The target was a putative CTAG/Pcc1 family protein from Mesangiospermae.

Target sequence: MAAMASDKAAGQTQWEFSCDLEVDYESEEIASIVYTTLAVDKELQPDKVKRLMSVSNGKLSVHFEAVEARFLRASYSAFVDVLTLATKTVEEFGKGMEL

Starting nanobody, numbered sequentially along the chain: DVQLVESGGGLVQAGGSLRLSCAASGFTDSTANLYWGRQAPGKGREWVSGIDSHVNARAYASSVKGRFTISRDNAKNTLYLQMNNLKPEDTALYYCAREYYSYSGEVYDYWGQGTQVTVSS

The two are predicted to dock like this:
Amino acid sequence: MAAMASDKAAGQTQWEFSCDLEVDYESEEIASIVYTTLAVDKELQPDKVKRLMSVSNGKLSVHFEAVEARFLRASYSAFVDVLTLATKTVEEFGKGMEL
Amino acid sequence: DVQLVESGGGLVQAGGSLRLSCAASGFTDSTANLYWGRQAPGKGREWVSGIDSHVNARAYASSVKGRFTISRDNAKNTLYLQMNNLKPEDTALYYCAREYYSYSGEVYDYWGQGTQVTVSS
Repeated sequence: MAAMASDKAAGQTQWEFSCDLEVDYESEEIASIVYTTLAVDKELQPDKVKRLMSVSNGKLSVHFEAVEARFLRASYSAFVDVLTLATKTVEEFGKGMEL
Repeated sequence: DVQLVESGGGLVQAGGSLRLSCAASGFTDSTANLYWGRQAPGKGREWVSGIDSHVNARAYASSVKGRFTISRDNAKNTLYLQMNNLKPEDTALYYCAREYYSYSGEVYDYWGQGTQVTVSS
């Protein structure tokens, strides 16, 4: 792995690494359904990663904090996979629910 | 055969703006995940911003959120980074990269040569 390096071993109880993810669904309803779908998952390593989600203005916003950069990237990547599946599922069911 | 070619760097005054471009080639699929990273002199590499084409999800390191905007033109296979309100600490070699996931779940990165951004006070 050449692109990202761990940049701190000391202070591993500090949440020094963070990023923010945003998806604009242009629909508060869709964003809320995706939020609800994803909110049931518990954080697998709560002592290493924190994830906070919110919905506003048709957008899903997610904040990640981690004790190490590698945990941040792993959590972000895993979340994007689940987000992609949930989004496609919700959009497909939304089409089928139009009466 | 993936090639990533960055451009748009330069010298700019603090508070200024630059727009970086990353021309991607060798893809058979315009939905590949791409991100921007940077490496300041004497420092390690830092992930800056990523985009997932499938759901158009955008992510930013907290140090650049609100100032940088990532976007992608799938028709041109080009990734962009709009950088506003630049600060001297943004001085770095900026590169775009593509993630690969292996069978074992490992992430492999491929990146371009980069484009230099220098922000003067």

All structures and outcomes described here were computed, and none has been tested in an experiment.

The first mutant carried V55->Y in CDR2 and was predicted to boost binding over the starting design. V55 had rested against T84 and T87 on a target helix. The tyrosine kept both contacts and also reached the target's E91, a turn further along. These residues line one face of the helix, so the likely benefit was that a long, flat side chain covered more of that face than valine could. This mutant became the reference, the running best on which further edits were made and against which they were judged.

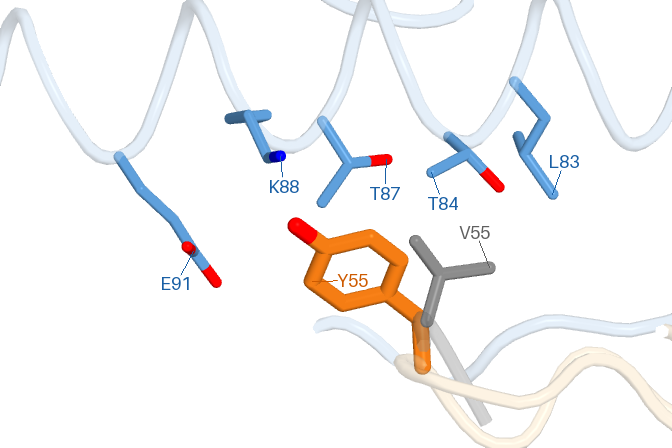
The V55->Y edit, with the old side chain in gray, the new one in orange, and target residues L83, T84, T87, K88 and E91 in blue. In every panel, a dashed line is a polar contact in that particular model; the text counts only contacts that most of the models share.

S53->G, also in CDR2, gave a predicted gain. Neither the serine nor the glycine made a persistent contact with the target, but two contacts appeared elsewhere: the binder's A57 settled against the target's V23, and Y101 in CDR3 against the target's D81. Glycine allows backbone angles that other residues disfavor, so it may have let the loop seat more comfortably, although that is only an inference. The edit was kept, and the reference now held G53 and Y55.

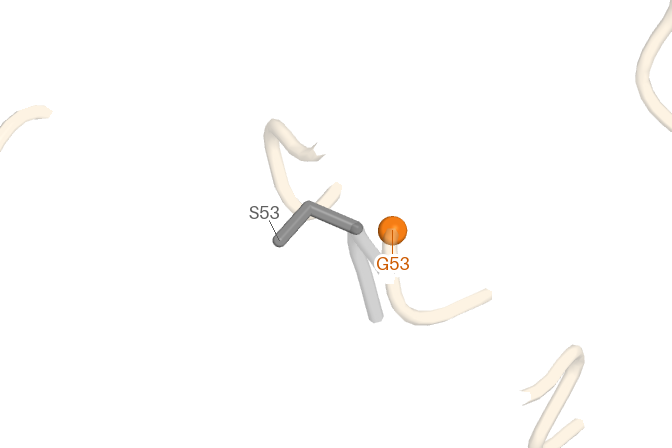
The S53->G edit, with no target residue near enough to be drawn.

The pair R58->Y and A59->G in CDR2 was predicted to destabilize the complex severely. In the reference, R58 had formed a main-chain hydrogen bond with E22 on a target strand, while the methyl group of A59 lay against the target's L21 and Y76, where strand meets helix. The mutant could not be placed reliably on the target, so there were no new contacts to read. Glycine would remove that methyl and loosen the backbone beside the strand pairing, but this mutant could not separate the effects of the two edits. Neither was kept.

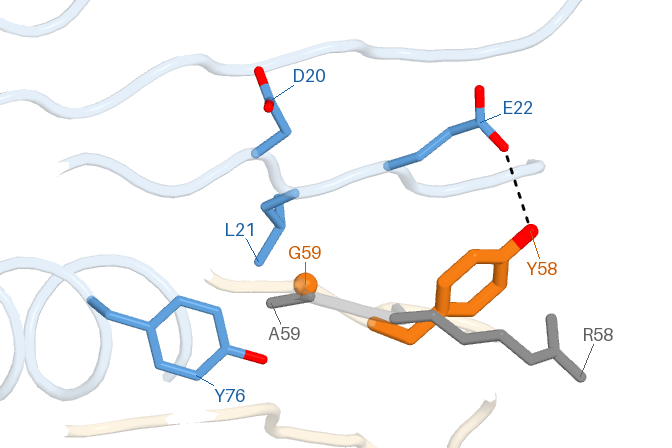
The R58->Y and A59->G edits, with target residues D20, L21, E22 and Y76.

A59->N, made alone, brought a large predicted loss. Where alanine had fitted against the target's L21 and Y76, asparagine left the nanobody without a dependable binding position. Its amide is larger than a methyl and needs hydrogen-bond partners, which a snug, mostly nonpolar site would probably struggle to supply. The reference retained A59.

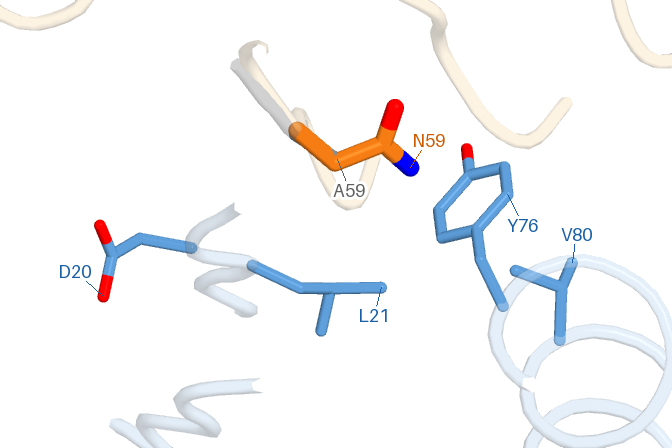
The A59->N mutant laid onto the reference pose, with target residues D20, L21, Y76 and V80.

S102->G in CDR3 left predicted binding essentially unchanged. The position had no lasting contact with the target as either residue. Its neighbor Y101 stopped packing against the target's D81, apparently at little cost. The serine side chain thus seemed dispensable, but extra flexibility here offered no evident advantage, and the edit was not carried forward.

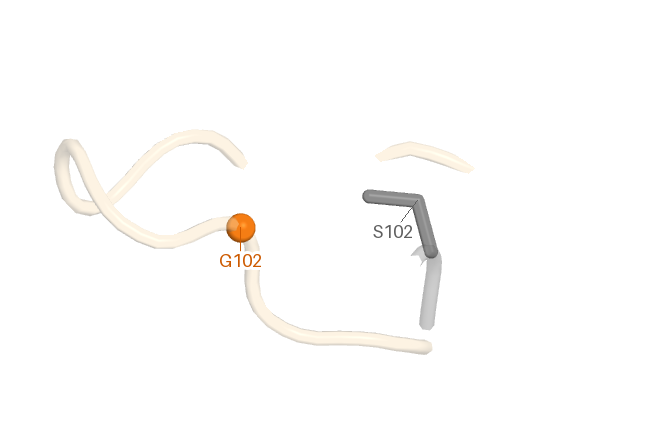
The S102->G edit, with the old binder laid onto the new pose and no target residue close enough to be drawn.

Combining Y55->I in CDR2 with Y101->K in CDR3 was predicted to be about neutral. In the reference, Y55 had spanned the target's T84, T87, K88 and E91. Isoleucine held on to the threonines and picked up the target's L83, but fell short of K88 and E91. Y101 had both packed against and hydrogen-bonded to the target's D81, and lysine replaced these contacts with a salt bridge to the same carboxylate. Elsewhere, the binder's D52 met the target's V80, while A57 parted from the target's V23. The edits may each have been harmless, or one may have paid for the other. The reference stayed as it was.

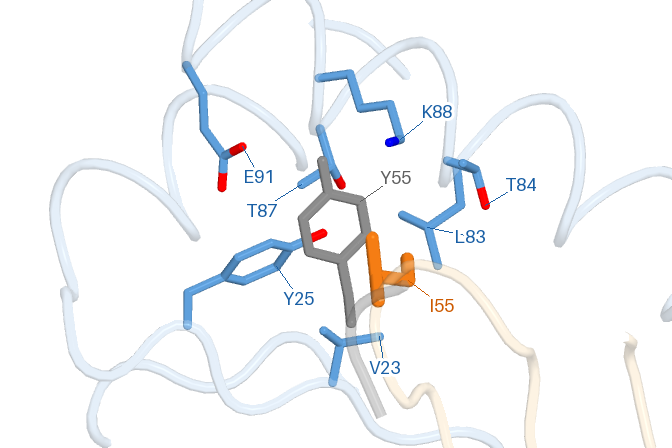
The Y55->I edit, with target residues including L83, T84, T87, K88 and E91.

H54->M in CDR2 together with E99->M in CDR3 was predicted to diminish binding. H54 had lain against the target's T84 and K88, whereas methionine only grazed T84. E99 had hydrogen-bonded to the target's S77, and its replacement found no regular partner. Both edits exchanged a polar group for a flexible nonpolar chain and both thinned the contact with the helix, so either or both could have been responsible. They were set aside.

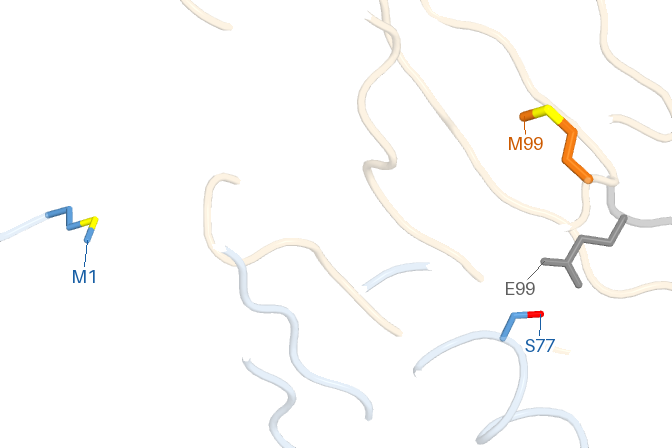
The E99->M edit, with target residues M1 and S77.

The single edit E99->L produced a predicted loss. The hydrogen bond to the target's S77 disappeared, and leucine merely brushed that serine and the target's R73. Because the binder's H54 was untouched, this mutant showed that position 99 mattered in its own right. A hydroxyl and a guanidinium make a natural setting for a carboxylate and probably had little to offer a hydrocarbon of similar size. E99 stayed.

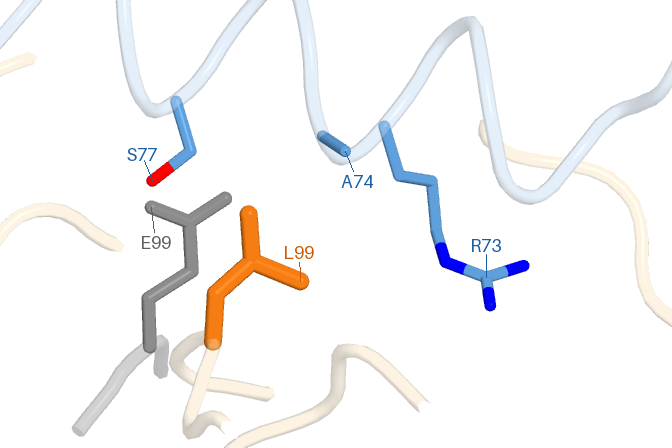
The E99->L edit, with the old binder laid onto the new pose beside target residues R73, A74 and S77.

A57->R in CDR2 was predicted to diminish binding sharply. The alanine had been tucked against L21 and V23 on the target strand, and with arginine no trustworthy arrangement of the complex emerged. Most likely a long, charged side chain could not be accommodated against those hydrophobic residues so close to the paired backbones, though size and charge could not be told apart. The edit was dropped.

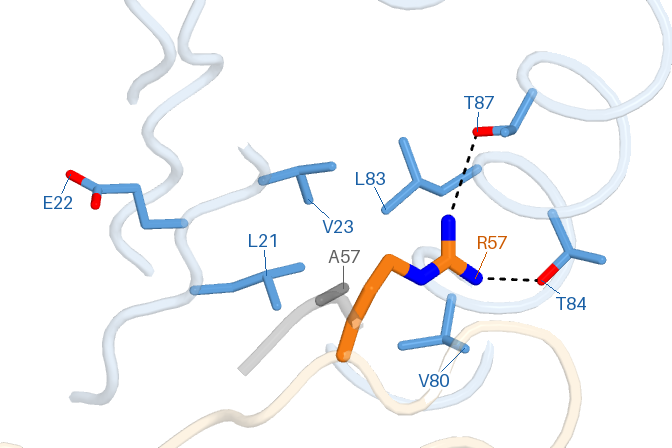
The A57->R edit, with target residues L21, E22, V23, V80, L83, T84 and T87.

With D109->W in CDR3, the predicted loss was large. D109 had formed a salt bridge with the target's R73, and the mutant's placement was too uncertain to assign contacts. Tryptophan removed the negative charge and added a bulky ring in one step, and either change could have disturbed the site around the arginine. The reference kept its aspartate.

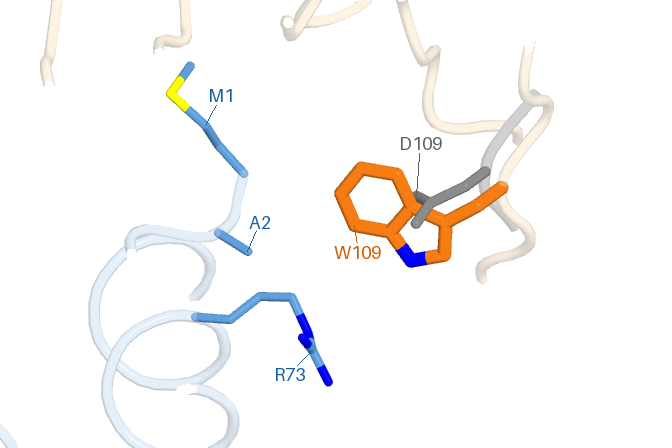
The D109->W edit, with target residues M1, A2 and R73.

A mutant carrying Y55->I and R58->K was predicted to destabilize the complex greatly. I55 again touched the target's L83, T84 and T87 and gave up K88 and E91, while K58 preserved the main-chain hydrogen bond to the target's E22. The binder's D52 and Y101 gained contacts with the target's V80 and S77, respectively. Along the strand, however, A57 lost the target's V23, and framework residue S62 lost both its packing against the target's S18 and a hydrogen bond to that residue's backbone.

It was tempting to blame K58, since I55 had been tolerated earlier, but on that occasion K101 might have compensated for it. The looser hold on the strand may have contributed, although the contacts did not fully account for so large a loss. Neither edit was retained.

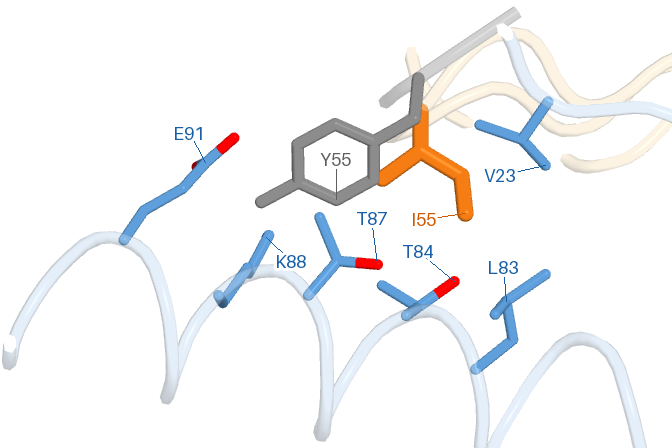
The Y55->I edit, with target residues V23, L83, T84, T87, K88 and E91.

Pairing Y55->M with R58->Y led to a steep predicted loss. The reference had laid Y55 along the target helix from T84 to E91 and bonded the backbone of R58 to the target's E22, but this mutant adopted no credible docking. Methionine lacks the ring's broad surface, and tyrosine lacks the arginine's charge. The cost could not be divided between them, and the reference was unchanged.

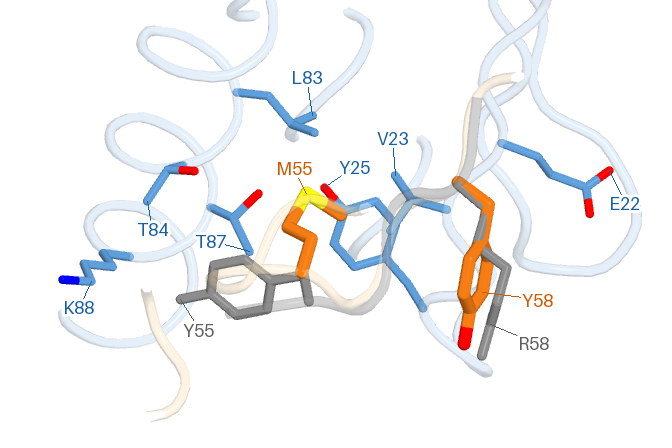
The Y55->M and R58->Y mutant laid onto the reference pose, with target residues including E22, V23, T84, T87 and K88.

L34->M in CDR1 with V107->R in CDR3 was predicted to stabilize the complex. Position 34 had no consistent contact with the target before or after. V107 had none either, and the arginine made only glancing contact with the target's R73 and S77. The other changes looked unhelpful: A57 drew away from the target's L21 and V23, Y101 no longer packed against the target's D81, and the binder's E99 came close to the like charge of that aspartate.

The contacts therefore did not explain the gain. R107 might have tempered the local negative charge, or M34 might have adjusted packing beneath the loops, but neither edit was tried alone. Both were carried into the new reference.

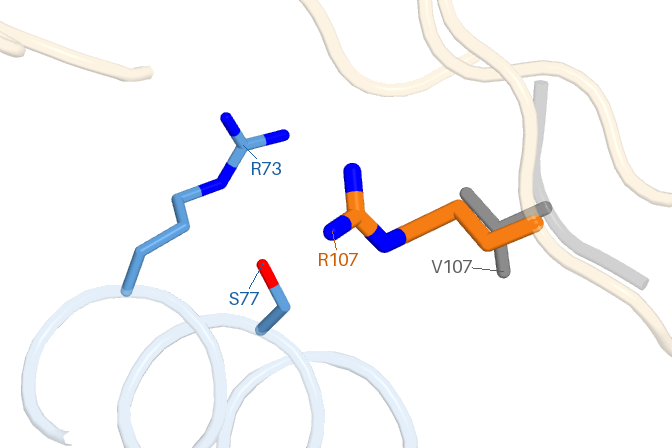
The V107->R edit, with target residues R73 and S77.

Y55->V, which restored the starting residue, was predicted to diminish binding. In this reference the tyrosine had covered the target's T84, T87, K88 and E91 and also hydrogen-bonded to E91. Valine sat against the target's V23, L83 and T87 instead. The close approach of E99 to the target's D81 was relieved, but evidently that did not make up the difference. Tyrosine had now outranked valine in two backgrounds, supporting the idea that its reach along the helix mattered, and it remained in place.

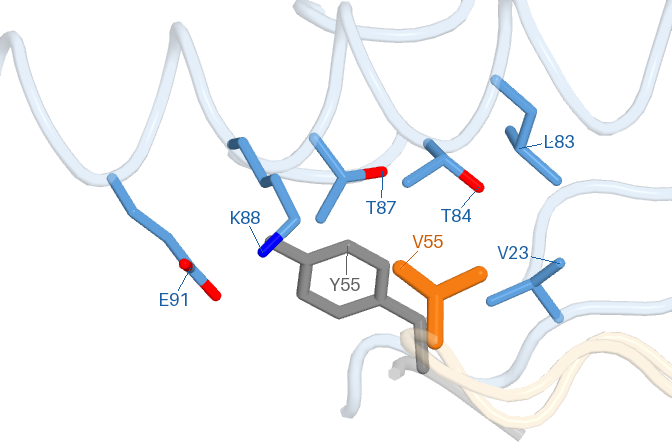
The Y55->V edit, with target residues V23, L83, T84, T87, K88 and E91.

R58->Y on its own resulted in a predicted loss. The main-chain hydrogen bond to the target's E22 survived, the tyrosine added packing and another hydrogen bond to that glutamate, and A57 regained the target's V23. These richer contacts offered no explanation for the outcome. Arginine may have provided a longer-range attraction to E22, though the mutant containing K58 gave no sign that positive charge alone was enough. R58 was retained.

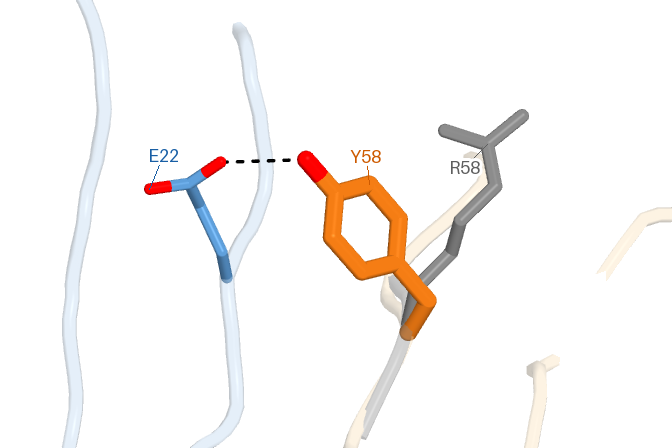
The R58->Y edit, with target residue E22.

A59->R was predicted to destabilize the complex drastically. Alanine had still been nestled against the target's L21 and Y76, and the arginine mutant had no well-defined position on the target. As with asparagine, a larger and more polar side chain probably could not fit where a methyl had. The edit was not kept.

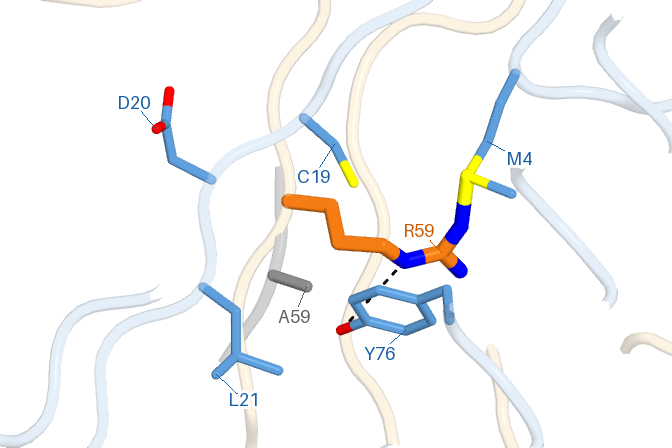
The A59->R edit, with target residues M4, C19, D20, L21 and Y76.

The best design overall was the reference carrying L34->M, S53->G, V55->Y and V107->R. It showed a large predicted gain over the starting nanobody, and its interface was modelled with confidence.

Final sequence: DVQLVESGGGLVQAGGSLRLSCAASGFTDSTANMYWGRQAPGKGREWVSGIDGHYNARAYASSVKGRFTISRDNAKNTLYLQMNNLKPEDTALYYCAREYYSYSGERYDYWGQGTQVTVSS

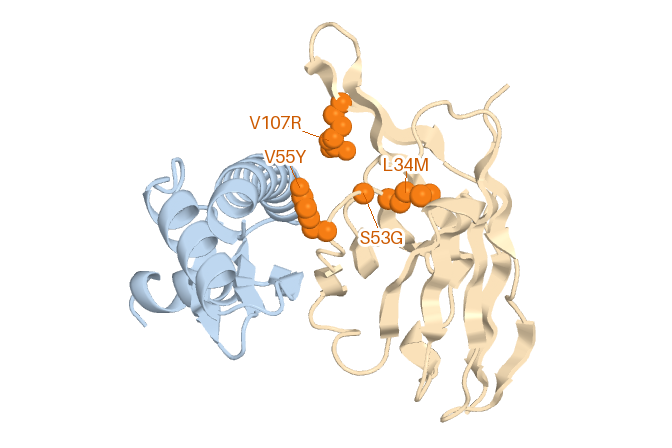
The whole final complex, with the target in pale blue, the binder in pale orange, and the side chains that differ from the start as orange spheres.

Taken together, the predictions favored a binder that held a target strand and the adjacent helix at once. Along the strand, the binder's R58, Y60 and S62 paired through their backbones with the target's E22, D20 and S18, and K65 added a salt bridge to D20. Between strand and helix, the binder's W47 lay against the target's C19 and Y76, and A59 against L21 and Y76. Alanine was preferred at binder positions 57 and 59, and arginine at 58, even though its contact ran through the backbone.

On the helix, the predictions favored rings with polar groups: H54 against the target's T84 and K88, and Y55 reaching to E91, with glycine nearby at binder position 53. The target's R73 was met by the acidic E99 and D109 and by Y35, with E99 also bonding to the target's S77. Binder position 101 supplied a partner for the target's D81, either tyrosine or, in one double mutant, lysine. M34 and R107 were favored as a pair.

The changes to avoid, by these predictions, were large or polar side chains at binder positions 57 and 59, hydrophobic replacements for the acids at 99 and 109, shortening Y55 to valine, and exchanging R58, even for a residue that appeared to make more contacts.